# Mutating a minibinder on a four-helix bundle

The surface this minibinder covered ran along the last helix of its target, where small and hydrophobic side chains lay between charged and polar ones. It also took in the start of the chain and a patch formed by prolines and a phenylalanine. The target was a four-helix bundle protein from Verrucomicrobiales, possibly one domain of a longer chain. Every structure and binding effect described here was computed, not measured.

Target sequence: MTDLPDRTKKFASRIINMYLALPKHDLTKVFGPQILRSATSVAAQTREGKRPKSPKDFISKIEGAIQELEETTLWLELIQDHKLLKPARLKDLFQEASELNAIMTTVVVQAKRKL

Starting binder, 68 residues: MKELTPEQQRELEEVADEYIAAGGDNSPKSSSLADRFINAFDKKFDLSADTFIVAQLEFFAAVMRRLQ

Predicted complex (target, then binder):
Amino acid sequence: MTDLPDRTKKFASRIINMYLALPKHDLTKVFGPQILRSATSVAAQTREGKRPKSPKDFISKIEGAIQELEETTLWLELIQDHKLLKPARLKDLFQEASELNAIMTTVVVQAKRKL
Amino acid sequence: MKELTPEQQRELEEVADEYIAAGGDNSPKSSSLADRFINAFDKKFDLSADTFIVAQLEFFAAVMRRLQ
């Protein structure tokens, strides 16, 4: 049931819900589309990793997802720094992004060891 | 990519049980413990890279099901 593709999809959905709560603001017009693209790309690349062409392809997909997750974290930081949402509203998203990053990194490191 | 055999899948569920009994969870704090359990499973079955990737993903899924 819950696996890495499912967990990243749920994360993307939570980012979408956060986006819908962003205030009308010129910064929202920039940060909003950017975080939507990066967060959904995390989920998309992780899903592609369910059916990799090879172990190296799997690693490439998960590394791409990690890069998109780091970008998503940047957009969350900027949203918080410029007070578009209160820290309490973003706390659980930051926590999940941090946990996903660590888990994906572990997965990649272990997969590389088997090469 | 190769699927786990029925024996491997059954044993992986037991490995997930043992991991949780040892205090493992789905947070990064447990990463070292998770590695120990997965690497023991890998060594027992001498997994190829293809099968190891499947086993790792299935292990995380099995752990997540138990923590819910």

Each trial mutated the binder and was compared with the baseline, the best design up to that point.

## Trial 1: Gln56Trp

Gln56, in the binder's third helix, packed against target Val107 and was changed to tryptophan. The predicted verdict on binding was much worse. No reliable pose emerged, perhaps because the bulky indole did not fit between the helices.

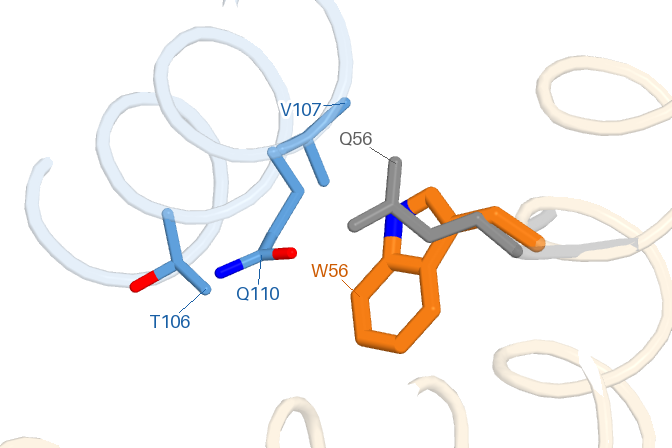
Gln56Trp near target Thr106, Val107 and Gln110, with the old side chain gray, the new one orange and target residues blue. The close-ups each come from a single predicted structure, whose polar contacts are dashed; some don't hold up in repeat predictions, and the text doesn't count them.

## Trial 2: Gln68Leu

The binder's last residue, Gln68, hydrogen-bonded to target Thr2. With leucine there, the binder was predicted to bind far less tightly. Its placement became uncertain. Leucine's side chain cannot form hydrogen bonds, so a polar tether may have been lost.

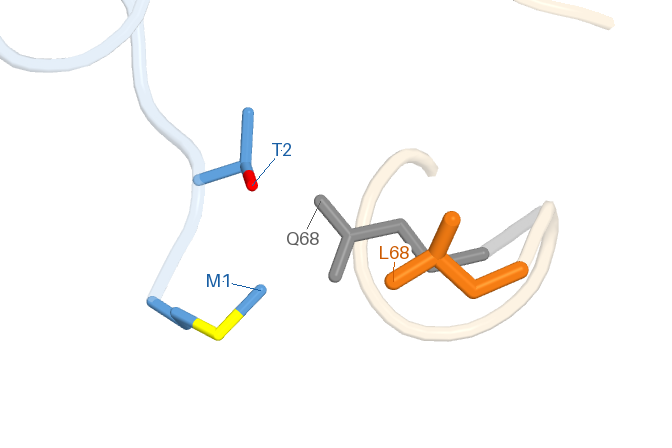
Gln68Leu near target Met1 and Thr2.

## Trial 3: Met64Leu

Met64, late in the binder's third helix, rested on target Thr2. The model suggested that leucine left affinity far lower than before. The complex had no dependable pose. Leucine is also hydrophobic, but shorter and branched, so methionine's reach and flexibility may have mattered.

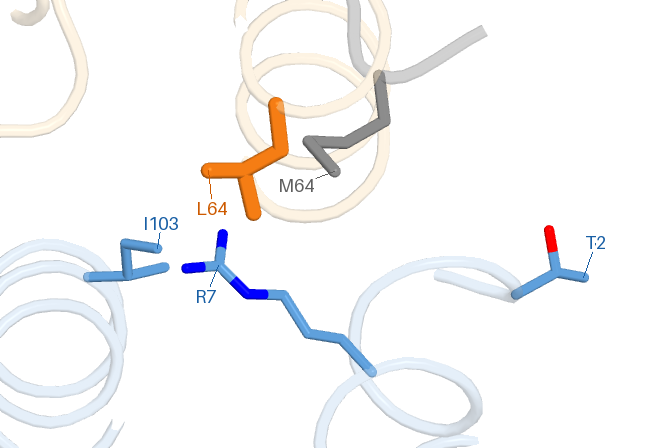
Met64Leu with target Thr2, Arg7 and Ile103.

## Trial 4: Asn26Leu

Asn26, in a binder loop, only grazed target Arg7, Glu99 and Ile103. For predicted binding, leucine was strongly beneficial, and the variant became the baseline.

Leu26 packed on target Ile103, probably giving that hydrophobic side chain a better partner than an amide. Binder Pro28 also gained contact with target Ser98, and binder Gln56 with target Gln110. Binder Asp35 stopped packing on Gln110 but kept its hydrogen bond.

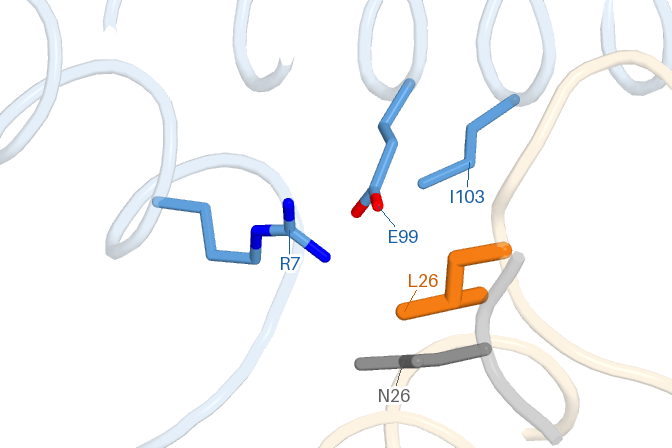
Asn26Leu with target Arg7, Glu99 and Ile103.

## Trial 5: Phe60Tyr and Arg65Lys

Both mutations fell in the binder's third helix, where Phe60 lay across target Ile103, Thr106 and Val107, and Arg65 brushed target Thr2. Computed affinity decreased relative to the baseline, and neither was kept.

Tyr60 held Ile103 and Val107 but lost Thr106, while Lys65 made no lasting contact. Packing on target Gln110 passed from binder Gln56 back to Asp35. The added hydroxyl may have suited this largely nonpolar patch poorly, though the two effects could not be separated.

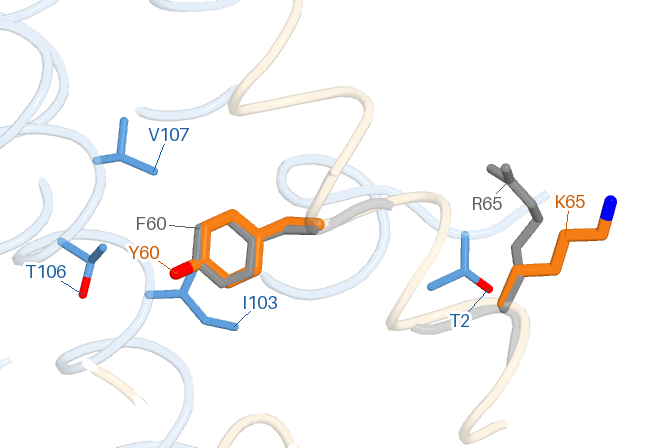
Phe60Tyr and Arg65Lys with target Thr2, Ile103, Thr106 and Val107.

## Trial 6: Met64Asp

In the baseline, binder Met64 touched target Thr2, Asp3, Leu4 and Arg7. With aspartate substituted, the binder was expected to bind much worse. The model could not settle on a pose. Like leucine, aspartate lacks methionine's reach, and it would also put a negative charge near target Asp3 and Leu4.

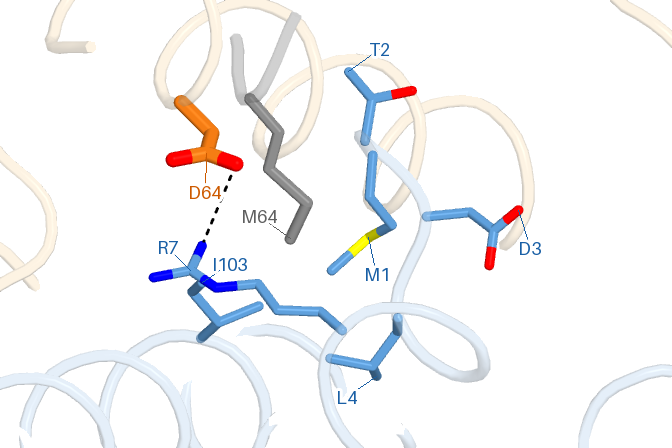
Met64Asp with target Thr2, Asp3, Leu4 and Arg7.

## Trial 7: Met1Asn

The binder's first residue, Met1, leaned on target Pro52 and was changed to asparagine. Predicted binding held about steady, and the baseline stayed.

Asn1 found no stable partner, while binder Asp35 regained packing on target Gln110. The Pro52 contact, made from a presumably mobile chain end, seemed to contribute little.

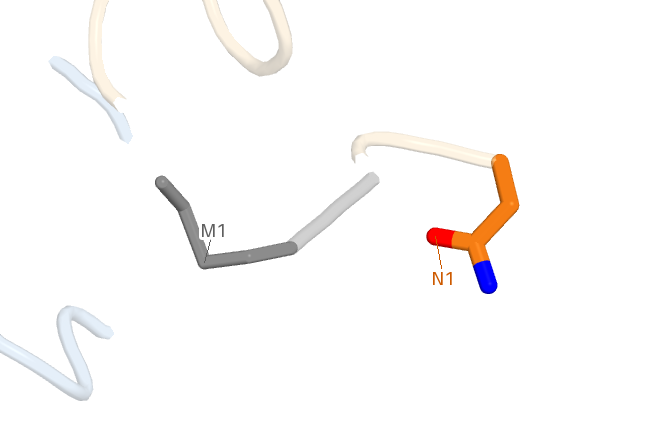
The binder's Met1Asn mutation, with no target residues drawn.

## Trial 8: Leu26His and Phe60Ala

Binder Leu26 and Phe60 both packed on target Ile103, and Phe60 also covered Thr106 and Val107. With histidine and alanine in their places, the modelled binder appeared to hold the target far less tightly.

No convincing pose remained. Together the mutations probably stripped much of the hydrophobic cover from Ile103, although neither was tested alone.

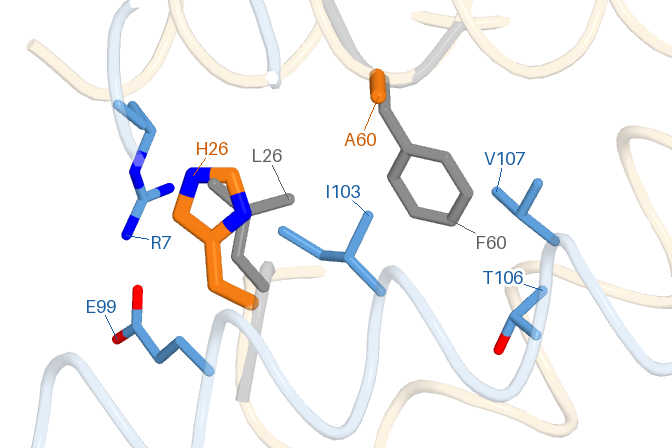
Leu26His and Phe60Ala with target Ile103, Thr106 and Val107.

## Trial 9: Phe52Ala and Ile53Val

Early in the binder's third helix, Phe52 packed on target Gln110 and Lys114, and Ile53 on target Pro55 and Phe58. The model suggested that shrinking both left affinity much lower.

The binder could not be placed with confidence. Losing a ring and a methyl group may have left gaps at this end of the interface, but each mutation's share was unknown.

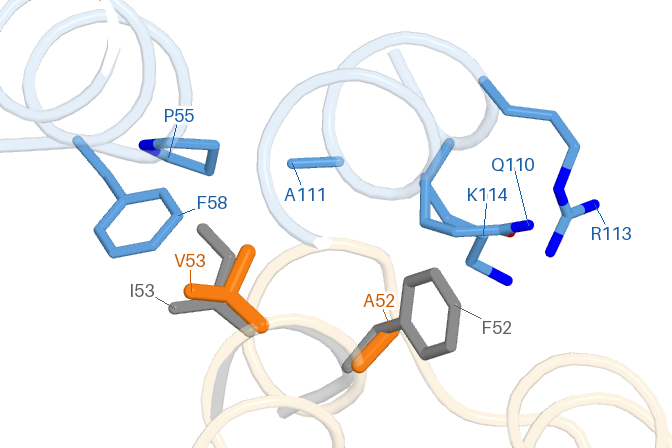
Phe52Ala and Ile53Val with target Pro55, Phe58, Gln110 and Lys114.

## Trial 10: Ser31Val and Asp35Pro

In the binder's second helix, Ser31 only skimmed target Ala102 and Thr106, while Asp35 hydrogen-bonded to target Gln110. The pair of mutations was beneficial for predicted binding, and both joined Leu26 in the baseline.

Val31 packed on target Ala102 and Ile103. Pro35 gave up the hydrogen bond and packed on target Thr106 and Gln110. Compact nonpolar side chains apparently suited this face, even though proline often strains a helix. The gain could be credited only to the pair.

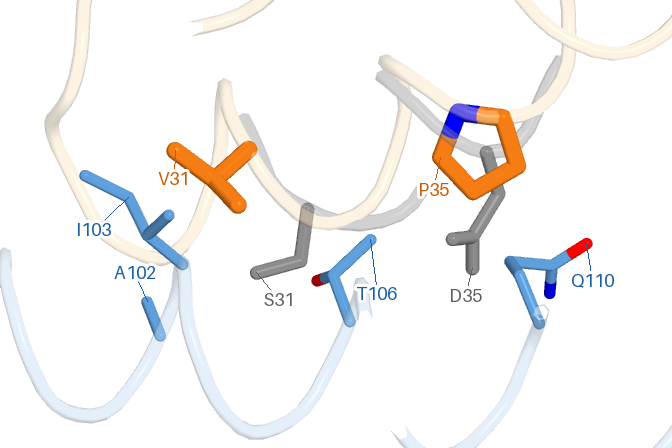
Ser31Val and Asp35Pro with target Ala102, Ile103, Thr106 and Gln110.

## Trial 11: Leu47Gln and Phe52Leu

Binder Leu47, in a loop, hydrogen-bonded through its backbone to target Lys114, and binder Phe52 packed on target Gln110 and Lys114. The variant's computed affinity fell below the baseline's, so it was set aside.

Gln47 and Leu52 kept the same partners, so the contacts did not explain the drop. A ring at position 52 may have offered a broader packing surface, but Leu47Gln could also have been responsible.

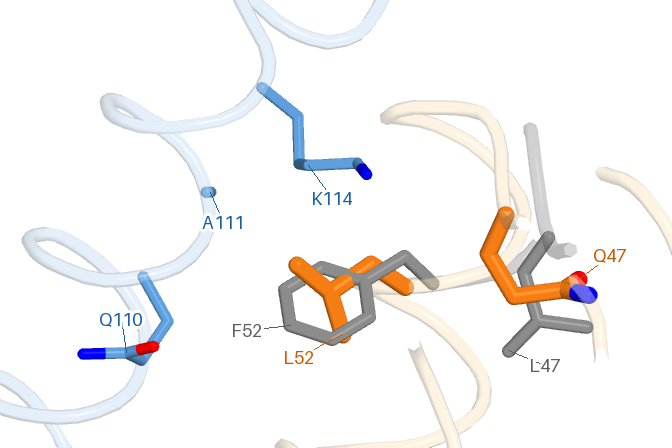
Leu47Gln and Phe52Leu with target Gln110, Ala111 and Lys114.

## Trial 12: Gln56Val

Binder Gln56 now packed on target Val107 and hydrogen-bonded to its backbone. With valine there, the binder was expected to bind about equally well, and the baseline was retained.

Val56 lost the hydrogen bond but packed on target Val107 and Gln110. Binder Leu57 also reached Val107, and binder Asp46 formed a salt bridge with target Lys114. Either the hydrogen bond mattered little or these gains offset it.

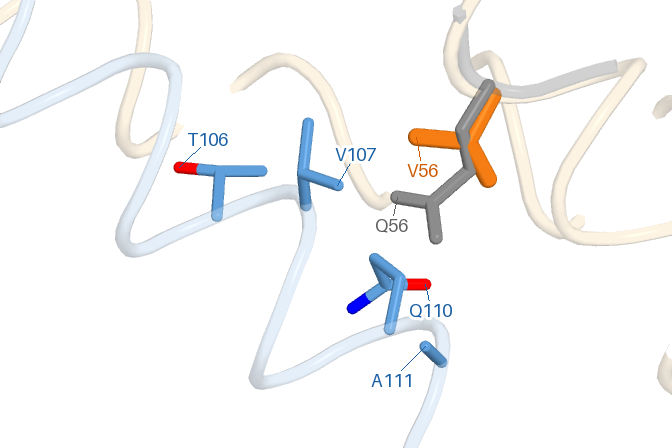
Gln56Val with target Thr106, Val107, Gln110 and Ala111.

## Trial 13: Leu26Lys and Asp42Trp

Binder Leu26 sat against target Ile103, while Asp42, in the binder's second helix, packed on target Lys114 and formed a salt bridge with it. The predicted verdict on the double mutant was much worse binding.

It yielded no trustworthy pose. Putting a charge beside Ile103 while removing Lys114's acidic partner plausibly disturbed two separate parts of the interface.

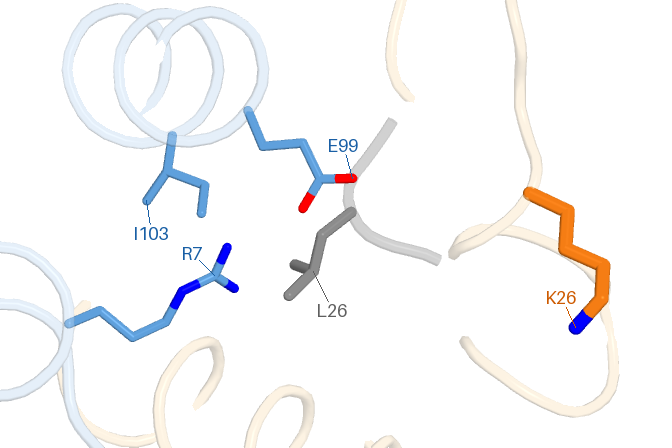
Leu26Lys with target Arg7, Glu99 and Ile103.

## Trial 14: Pro35Thr and Met64Ile

Binder Pro35 packed on target Thr106 and Gln110, and binder Met64 on target Thr2, Asp3, Leu4 and Arg7. With threonine and isoleucine, the binder was predicted to bind less tightly, and the baseline stood.

Thr35 lost Thr106, and Ile64 lost Leu4. Binder Val31 also slipped off target Ile103, although binder Leu26 picked up target Glu99. Looser packing at either mutated site could have explained the decline, and Ile64 fitted the pattern of shorter side chains faring poorly there.

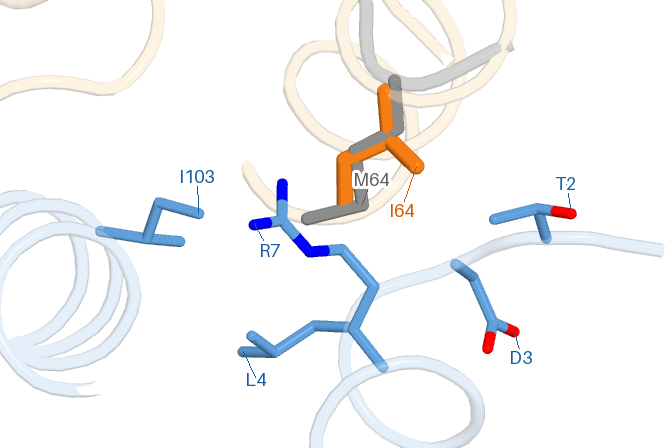
Met64Ile with target Thr2, Asp3, Leu4 and Arg7.

## Trial 15: Leu26Lys

Binder Leu26, which packed on target Ile103, was changed to lysine on its own. The model suggested that this left affinity lower than before, so leucine stayed.

Lys26 made no persistent contact. Binder Pro28 traded target Ala102 for Glu99, binder Ile53 lost target Ala111, and binder Phe60 lost target Thr106. Leucine thus seemed to help seat the wider interface. The drop was smaller than in trial 13, suggesting that Asp42Trp had added to the damage there.

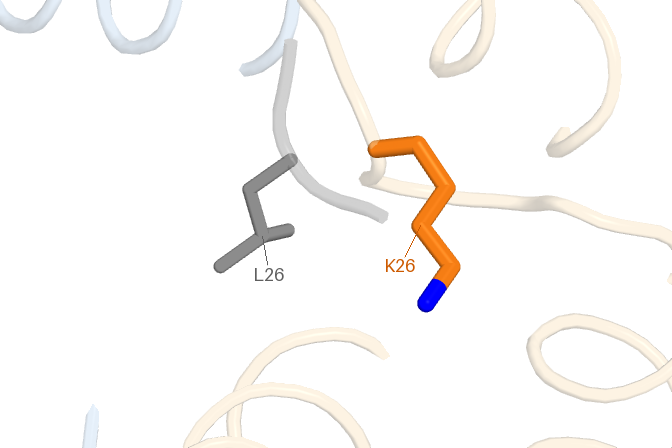
The binder's Leu26Lys mutation, with no target residues drawn.

## Trial 16: Gln56Glu

Binder Gln56, with its packing and hydrogen bond to target Val107, was changed to the similarly shaped glutamate. For predicted binding this was roughly neutral, and it was not adopted.

Glu56 kept the packing without the hydrogen bond. Taken with valine and tryptophan, this suggested that size mattered more than polarity here.

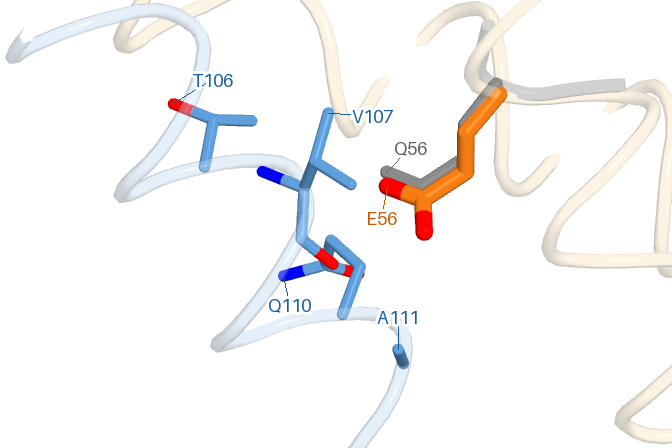
Gln56Glu with target Thr106, Val107, Gln110 and Ala111.

## The final design

The best design came from trial 10 and carried Asn26Leu, Ser31Val and Asp35Pro. Its interface was modelled with confidence, and its predicted binding was far better than the starting binder's.

Final binder: MKELTPEQQRELEEVADEYIAAGGDLSPKSVSLAPRFINAFDKKFDLSADTFIVAQLEFFAAVMRRLQ

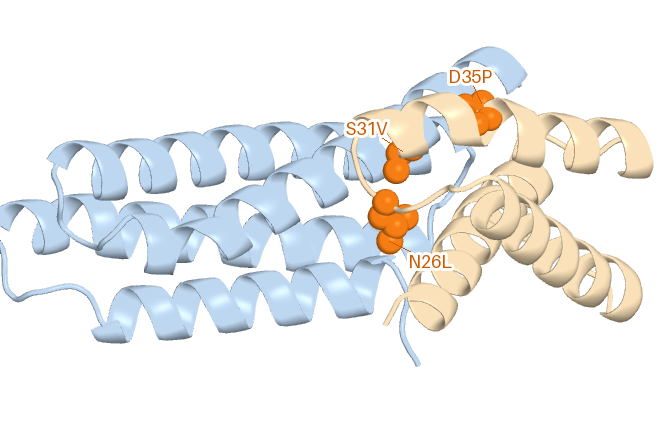
The final complex, with the target pale blue, the binder pale orange and the mutated side chains as orange spheres.

## What this target wants

The predictions favored nonpolar cover over target Ala102, Ile103, Thr106 and Val107. The clearest evidence was for leucine at binder position 26, on Ile103. Compact Val31 and Pro35 were favored as a pair, and the best design kept Phe60 across the same patch.

Around the target's first residues, the predictions favored long, flexible methionine at binder position 64 and hydrogen-bonding glutamine at 68. At the other end, the best design kept binder Asp42 and the Leu47 backbone on target Lys114, aromatic Phe52 on target Gln110 and Lys114, and Ile53 on target Pro55 and Phe58. Those residues, like Phe60, were changed only in double mutants, so their individual importance was less certain.

Binder position 1 tolerated asparagine, and position 56 accepted valine or glutamate. The predictions argued against a bulky ring at 56, lysine or asparagine at 26, shorter side chains at 64, leucine at 68, and shrinking 52 and 53 together.